Replacing side chains on a minibinder against Clostridium sigma-70

The surface covered by this binder lay near the C-terminal end of the target, RNA polymerase factor sigma-70 from Clostridium. It was a largely helical patch where polar and positively charged side chains surrounded an exposed phenylalanine. Every structure and every effect on binding described here came from computation, not measurement.

Target sequence: MRIDENNFIENLKKKHPKALNYIVDTYGGLVNTIITNALKSIGDRGLIEECIDDVFIAVWENGYKFIGTRDNFKSWIAGISKYKAIDYFRKNSKRINTEIIDENISDKKDLEEEFINSLESKRLLKLIMTYEEPDKSIFIRKFLLGETSIEISKAIGMTISNINTRIFRGRQKIKKDFYGEKEVL

Starting sequence of the 92-residue minibinder: SDKAREAMEKILAILRRIKDNGEFDESLSIEIADLLATIADELDAAGVPNPDLEHVIQQTLEFLEAVEGEDLEDHLDELQRAIDALEEALNQ

This is the structural model for those sequences.
């Protein structure tokens, strides 16, 4: 049986091995982008690759729990990617923190920035969830999931011109609301 | 459409003032982006390709993105391309 965009979710739920192959081929770039962006400060490519593998293991183990359409699946695997990246960062910040304590305090400051960025990601999601559609979906897809305007256009059915315009406006609005909220705190 | 044309006329007036007096800030960037959203919504509502509107949106966004956090003087080419796109579209 051929696995395609119309049946891969059903076959993942059935634990069909070819469904995972399709998912790796289709979503590997997205997962790699999310994990690399989250873990780049650690500077360990092997760790990044291990985290990516653990994302797909989690997708395999938890695929039966997924409820939704193909568009929802992209958000779901991105969410798994972010949670795995946070877990990996915590574990390896402690490891790096131990090594760095022997060498220099300045690396502790870098770890604090990565921790703050993790909290800022959660705060950013919370802020975006307050926006109305279609902006909420566009901003999640662009800023949290790393989708291109072409991918968003296909998913939502708006022109690339409109997507780009809303992304530009969204950056300005989020910058104001996100950093303004931070300053009040 | 009348809404898109009105929005384009407003953007052109703003861009010409920026060129003439050299003053640009975040407030003007937001105002232009709001007017572009009107144009983009009219493009989507029409349901058919409109290369002139698409070009206006593309050139104006390129200016806004290029000038963000930058000196206006370094991006006068982008400003002029946006003006030219608007003038061309309004003359049709």
């Amino acid at each position: 049986m051929r696995i395609d965009e119309n049946n891969f979710i059903e076959n993942l739920k059935k634990k069909h091995p070819k469904a995972l192959n399709y998912i790796v081929d289709t979503y590997g770039g997205l997962v790699n982008t999310i994990i690399t962006n989250a873990l780049k400060s650690i500077g360990d490519r092997g760790l990044i690759e291990e985290c990516i593998d653990d994302v797909f293991i989690a997708v395999w183990e938890n695929g039966y729990k997924f409820i939704g359409t193909r568009d929802n699946f992209k958000s779901w695997i991105a969410g798994i990617s972010k949670y795995k990246a946070i877990d990996y960062f915590r574990k390896n910040s402690k490891r790096i923190n131990t090594e760095i304590i022997d060498e220099n305090i300045s690396d502790k400051k870098d770890l604090e920035e990565e921790f703050i960025n993790s909290l800022e990601s959660k705060r950013l999601l919370k802020l975006i969830m307050t926006y109305e559609e279609p902006d909420k979906s566009i901003f999640i897809r662009k800023f949290l999931l790393g989708e291109t305007s072409i991918e968003i256009s296909k998913a939502i059915g708006m022109t690339i011109s409109n997507i780009n315009t809303r992304i530009f406006r969204g950056r300005q609005k989020i910058k104001k609301d996100f950093y303004g909220e931070k300053e009040v705190l | 459409s009348d809404k898109a044309r009105e929005a384009m006329e407003k953007i052109l007036a703003i861009l010409r003032r920026i060129k003439d007096n050299g003053e640009f800030d975040e407030s003007l960037s937001i105002e232009i982006a709001d007017l572009l959203a009107t144009i983009a919504d009219e493009l989507d509502a029409a349901g058919v390709p409109n290369p002139d509107l698409e070009h206006v949106i593309q050139q104006t966004l390129e200016f806004l993105e290029a000038v963000e956090g930058e000196d206006l003087e370094d991006h006068l080419d982008e400003l002029q391309r946006a003006i030219d796109a608007l003038e061309e579209a309004l003359n049709q």

At the start, the binder's second helix presented Asp34, Asp41 and Asp44 to the target's Arg169, Arg166, Asn162 and Thr159. From its third helix, Leu61, Leu64 and Glu65 rested against the target's Phe168. Each trial made one replacement in the working design, meaning the best design so far. Throughout, residues numbered above 150 belong to the target and the rest to the binder.

The first trial was E26R, which in silico raised affinity for the target. Glu26, in the binder's second helix, had only grazed the target's Gln172. Arginine hydrogen-bonded to that residue, lay along Lys175 and Lys176, and formed a salt bridge with Glu181 in the target's C-terminal tail. Its length and positive tip probably paid for the nearby like charge of Lys175. The binder's Phe24 also reached Leu185 and Ile30 met Gln172 and Lys173, while Ala37 left Arg169. E26R entered the working design.

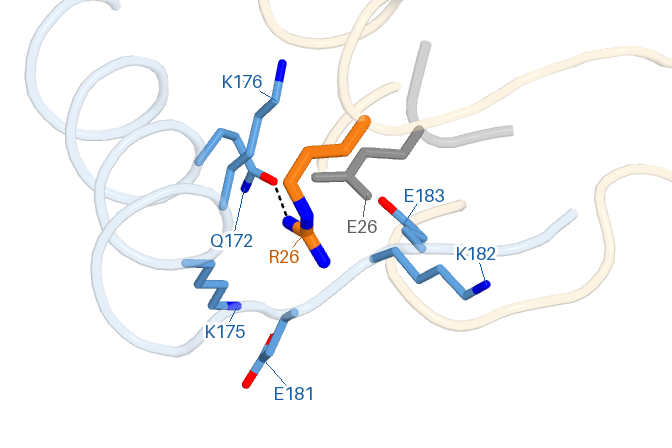
E26R near the target's Gln172, Lys175, Lys176 and Glu181, with the old side chain in gray, the new one in orange and target residues in blue. In every panel, a dashed line is a polar contact in that particular model; the text follows the consensus of the predictions, so the two can differ.

Next came L64S, whose predicted affinity trailed far behind that of the working design. Leu64, in the third helix, had leaned on the target's Phe168. Serine still touched the ring, but a small polar side chain presumably covered it poorly. The binder's Arg26 also lost its salt bridge to Glu181 and its packing against Gln172. Leucine stayed.

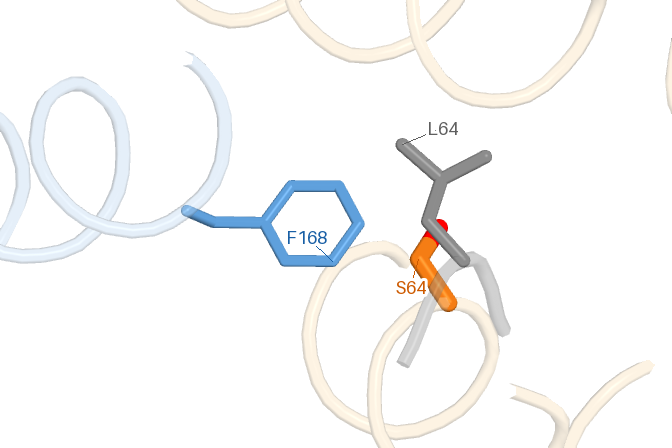
L64S beside the target's Phe168.

For S27Y, the affinity prediction was a steep decline from the working design. Ser27, in the second helix, had made only glancing contact with the target's Lys176. With tyrosine, the binder could not be placed reliably on the target, so there were no new contacts to read. The ring may have been too bulky for the site, and serine was kept.

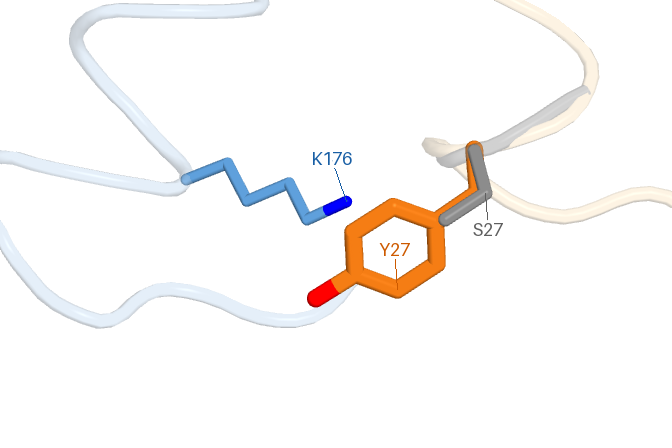
S27Y laid onto the earlier design's pose, with the target's Lys176.

According to the prediction, L64M made the binder better at holding the target. Methionine sat against the target's Phe168 just as leucine had, so the contacts alone did not explain the difference. Its flexible, unbranched chain and polarizable sulfur may have fitted the aromatic ring more closely, while keeping the nonpolar surface that serine lacked. L64M joined E26R in the working design.

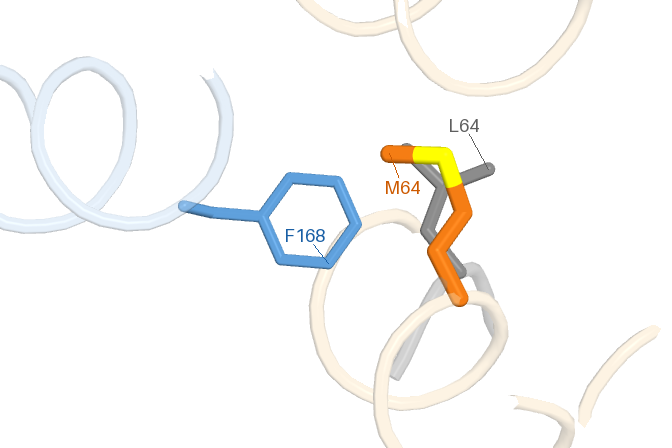
L64M beside the target's Phe168.

Set against that working design, the D41N variant was expected to bind more weakly. Asp41, in the second helix, had hydrogen-bonded to the target's Asn162 and formed a salt bridge with Arg166. Asparagine made hydrogen bonds to both but carried no charge, and the binder's Leu61 lost touch with Thr165. Because the two side chains are so alike in shape, the result suggested that the charge itself was useful. Aspartate remained.

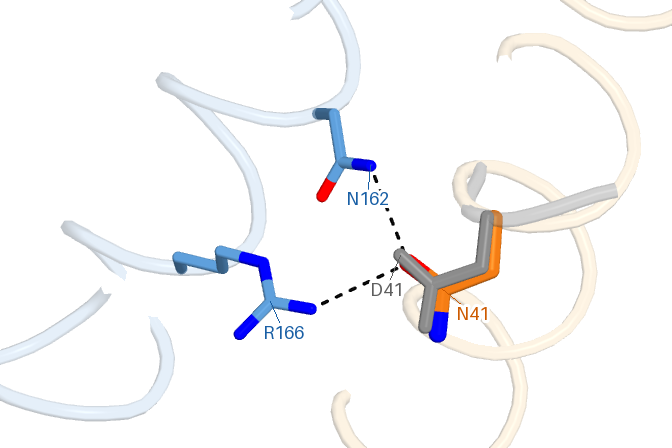
D41N with the target's Asn162 and Arg166.

After M64W, predicted binding to the target was greatly reduced. Tryptophan, like methionine, contacted the target's Phe168. The binder's Ser29 gained a hydrogen bond and packing with Gln172, but Arg26 lost its own hydrogen bond to that residue and Phe24 came away from Leu185. The large, rigid ring probably shifted the neighboring interface, so position 64 seemed to need a nonpolar side chain of moderate size. Methionine was retained.

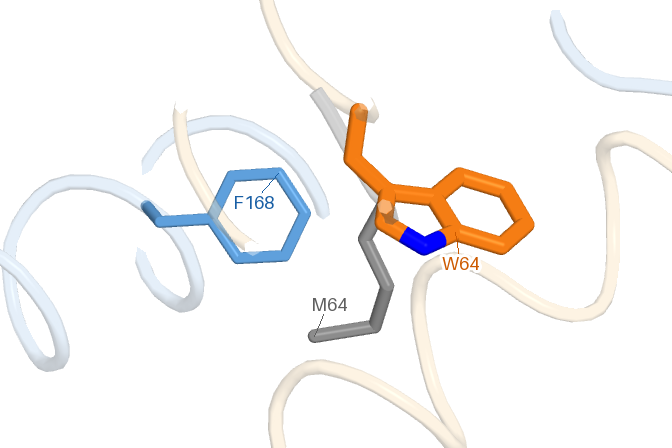
M64W beside the target's Phe168.

In silico, R26F lowered affinity for the target sharply. In the working design, Arg26 by now also touched the target's Leu185 and hydrogen-bonded to the backbone of Glu181 and Val184. Phenylalanine still lay against Gln172, Lys175 and Lys176, but made none of the hydrogen bonds and no salt bridge. The binder's Ile30 lost Gln172 and Lys173, although Ala37 met Arg169 and Ala40 met Thr165. Bulk alone apparently could not stand in for arginine, which stayed.

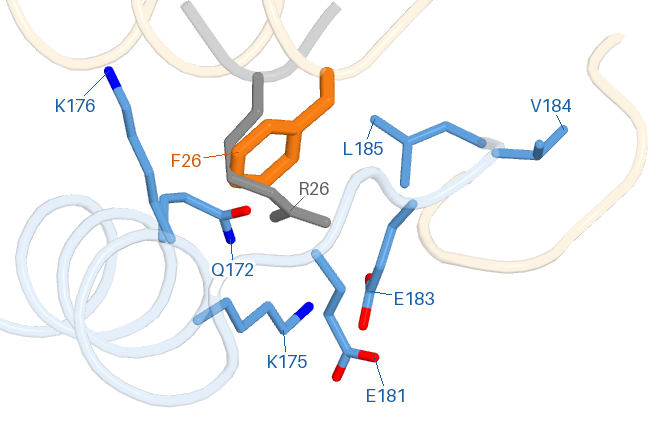
R26F among the target's Gln172, Lys175, Lys176, Glu181, Val184 and Leu185.

The computed affinity conferred by D34Y fell far short of that of the working design. Asp34, in the second helix, had formed a salt bridge with the target's Arg169, whereas the tyrosine variant yielded no trustworthy binding arrangement. The replacement removed a charge and added bulk at once, and this trial could not separate the two effects. It was discarded.

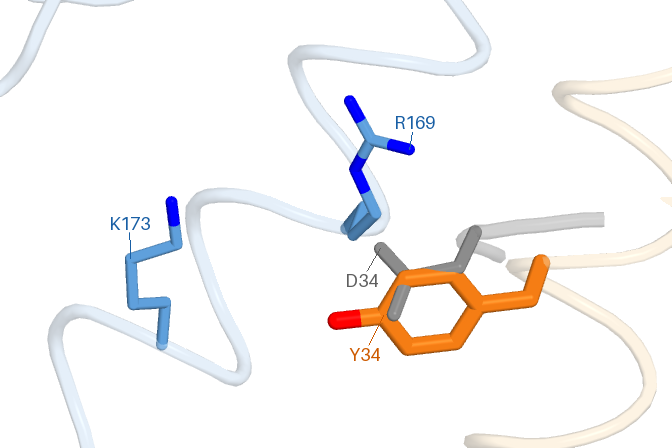
D34Y near the target's Arg169 and Lys173.

With A40K, the affinity forecast was a large decline from the working design. The small Ala40, in the second helix, had nestled against the target's Asn162. With lysine there, the position of the binder on the target became uncertain. A long side chain may have found no room, and its positive charge may have been unwelcome on so basic a surface. Alanine was kept.

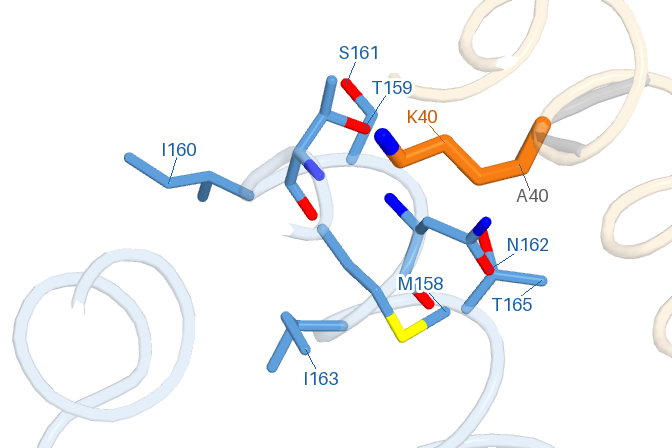
A40K laid onto the earlier design's pose, with the target's Thr159, Ser161, Asn162 and Thr165.

By the prediction, S29A left the binder better able to hold the target. Ser29, in the second helix, had touched the target's Leu185. Alanine kept that contact and added one with Phe168, and the backbone of the binder's Arg26 gained a hydrogen bond to the backbone of Glu183. A methyl group plausibly suited these nonpolar neighbors better than a hydroxyl did, and alanine also favors helices. The working design now carried E26R, L64M and S29A.

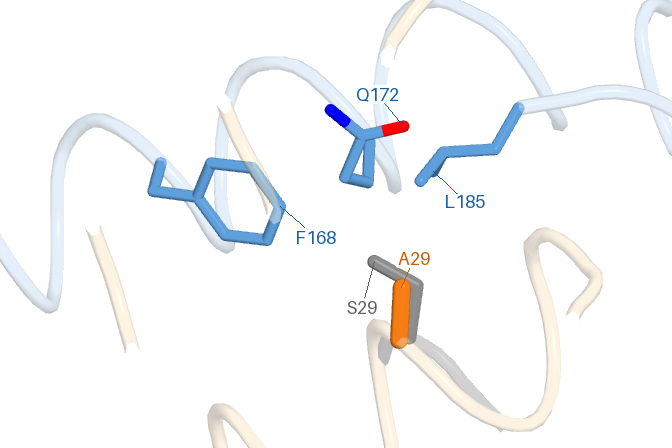
S29A with the target's Phe168, Gln172 and Leu185.

Compared with this working design, the R26E variant was predicted to bind far more weakly. The restored glutamate merely brushed the target's Lys175 and Lys176, giving up arginine's bonds to Gln172 and the tail. The binder's Phe24 and Ala29 both lost Leu185, and Ala29 also lost Phe168. An acid might have seemed a natural partner for the lysines, but holding the acidic tail appeared to matter more. Arginine remained.

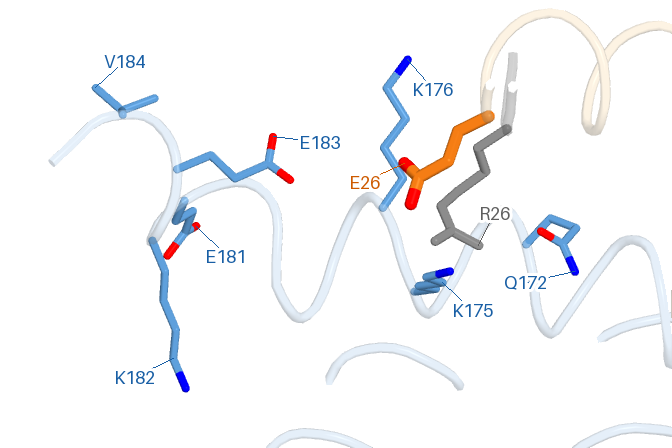
R26E among the target's Gln172, Lys175, Lys176, Glu181 and Glu183.

Modelled binding to the target after L61R was much reduced. Leu61, in the third helix, had fitted against the target's Asn164, Thr165 and Phe168, while the arginine variant gave no dependable model of the complex. A likely reason was the cost of burying a long, charged side chain in this snug spot, near the target's own Arg171. Leucine was retained.

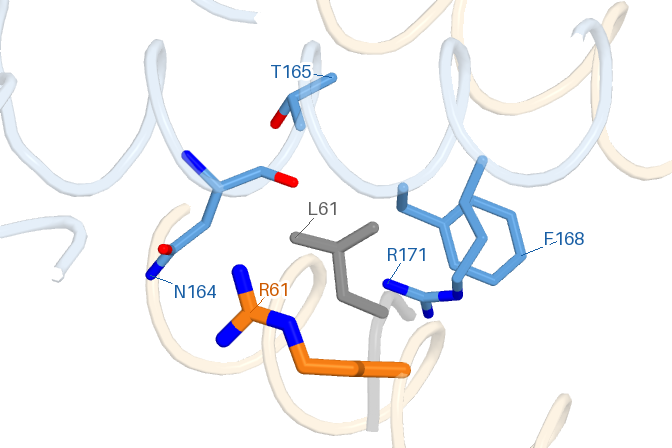
L61R laid onto the earlier design's pose, with the target's Asn164, Thr165, Phe168 and Arg171.

In silico, A29W brought a large drop in affinity for the target. Ala29 had been tucked against the target's Phe168 and Leu185, and with tryptophan no convincing bound arrangement emerged. Since serine had been accommodated and alanine preferred, the space probably had room only for a small side chain. The working design kept alanine.

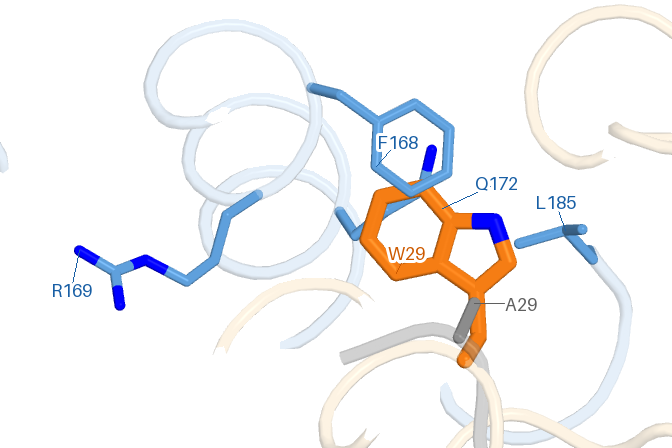
A29W laid onto the earlier design's pose, with the target's Phe168, Arg169, Gln172 and Leu185.

The predicted affinity conferred by D34Q lagged far behind that of the working design. Glutamine hydrogen-bonded to the target's Arg169 and lay against it, but could not reproduce the salt bridge of Asp34. Further along the helix, the binder's Asp44 lost its hydrogen bond to the backbone of Thr159. Together with the tyrosine result, this pointed to a need for negative charge at position 34, although both replacements were also larger. Aspartate stayed.

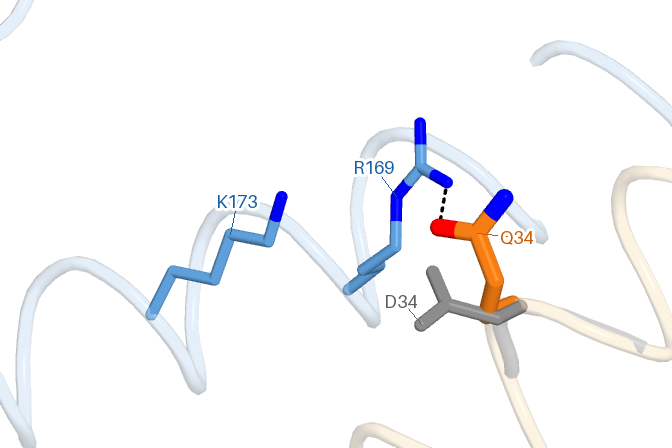
D34Q near the target's Arg169 and Lys173.

The affinity estimate for R26P showed a marked decline from the working design. Where arginine had linked the target's helix and tail, proline held no lasting contact. The binder's Ala29 traded Phe168 and Leu185 for Gln172, and Phe24 lost Leu185. Proline has neither a long charged side chain nor a backbone NH, which probably left it unable to secure the tail. It was not adopted.

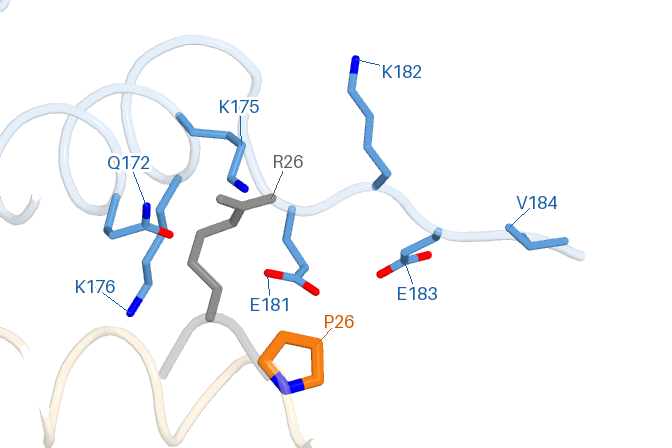
R26P among the target's Gln172, Lys175, Lys176, Glu181, Glu183 and Val184.

According to the prediction, R26D made the binder much worse at holding the target. Aspartate kept none of arginine's contacts and formed no stable ones of its own. The binder's Phe24 and Ala29 again lost Leu185, and Ala29 lost Phe168, while Glu65 gained a salt bridge with Arg171. Like glutamate, this short acid was presumably a poor match for Glu181 and the tail's backbone carbonyls. Arg26 was kept.

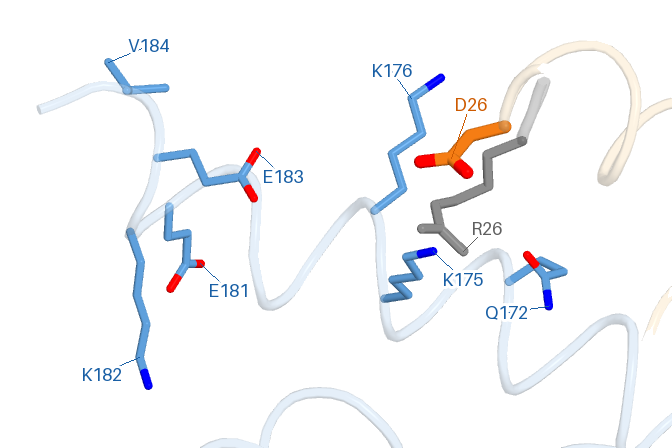
R26D among the target's Gln172, Lys175, Lys176, Glu181, Glu183 and Val184.

The best design overall therefore carried E26R, S29A and L64M. It was predicted to bind far better than the starting design, and its interface was modelled with confidence.

Final sequence: SDKAREAMEKILAILRRIKDNGEFDRSLAIEIADLLATIADELDAAGVPNPDLEHVIQQTLEFMEAVEGEDLEDHLDELQRAIDALEEALNQ

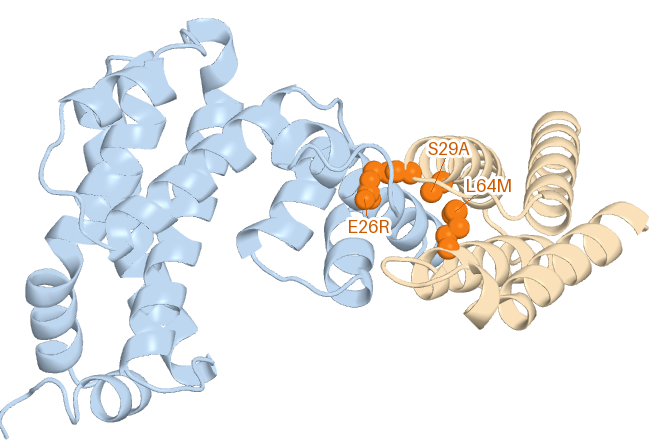
The whole final complex, with the target in pale blue, the binder in pale orange and the side chains that differ from the start as orange spheres.

For this target, the predictions favored a close nonpolar fit around its Phe168, supplied by leucine at binder position 61, methionine at 64 and alanine at 29. They favored aspartates at 34 and 41, opposite the target's Arg169 and Arg166, over neutral amides that could still hydrogen-bond. They also favored arginine at 26, where it tied the target's Gln172 to Glu181 and the backbone of the tail. Other modelled contacts were not tested by replacement: the binder's Asp44 bonded to Thr159 and Asn162, its Glu68 formed salt bridges with Arg171 and Lys175, and its Phe24 and Val67 rested on Leu185.

The predictions argued against large side chains at binder positions 27, 29 and 40, arginine at 61, either serine or tryptophan at 64, and loss of charge at 34 or 41. At position 26 they disfavored acids, phenylalanine and proline. Although the target's patch was mostly basic, the preferred charge at each position depended on the particular groups its side chain could reach.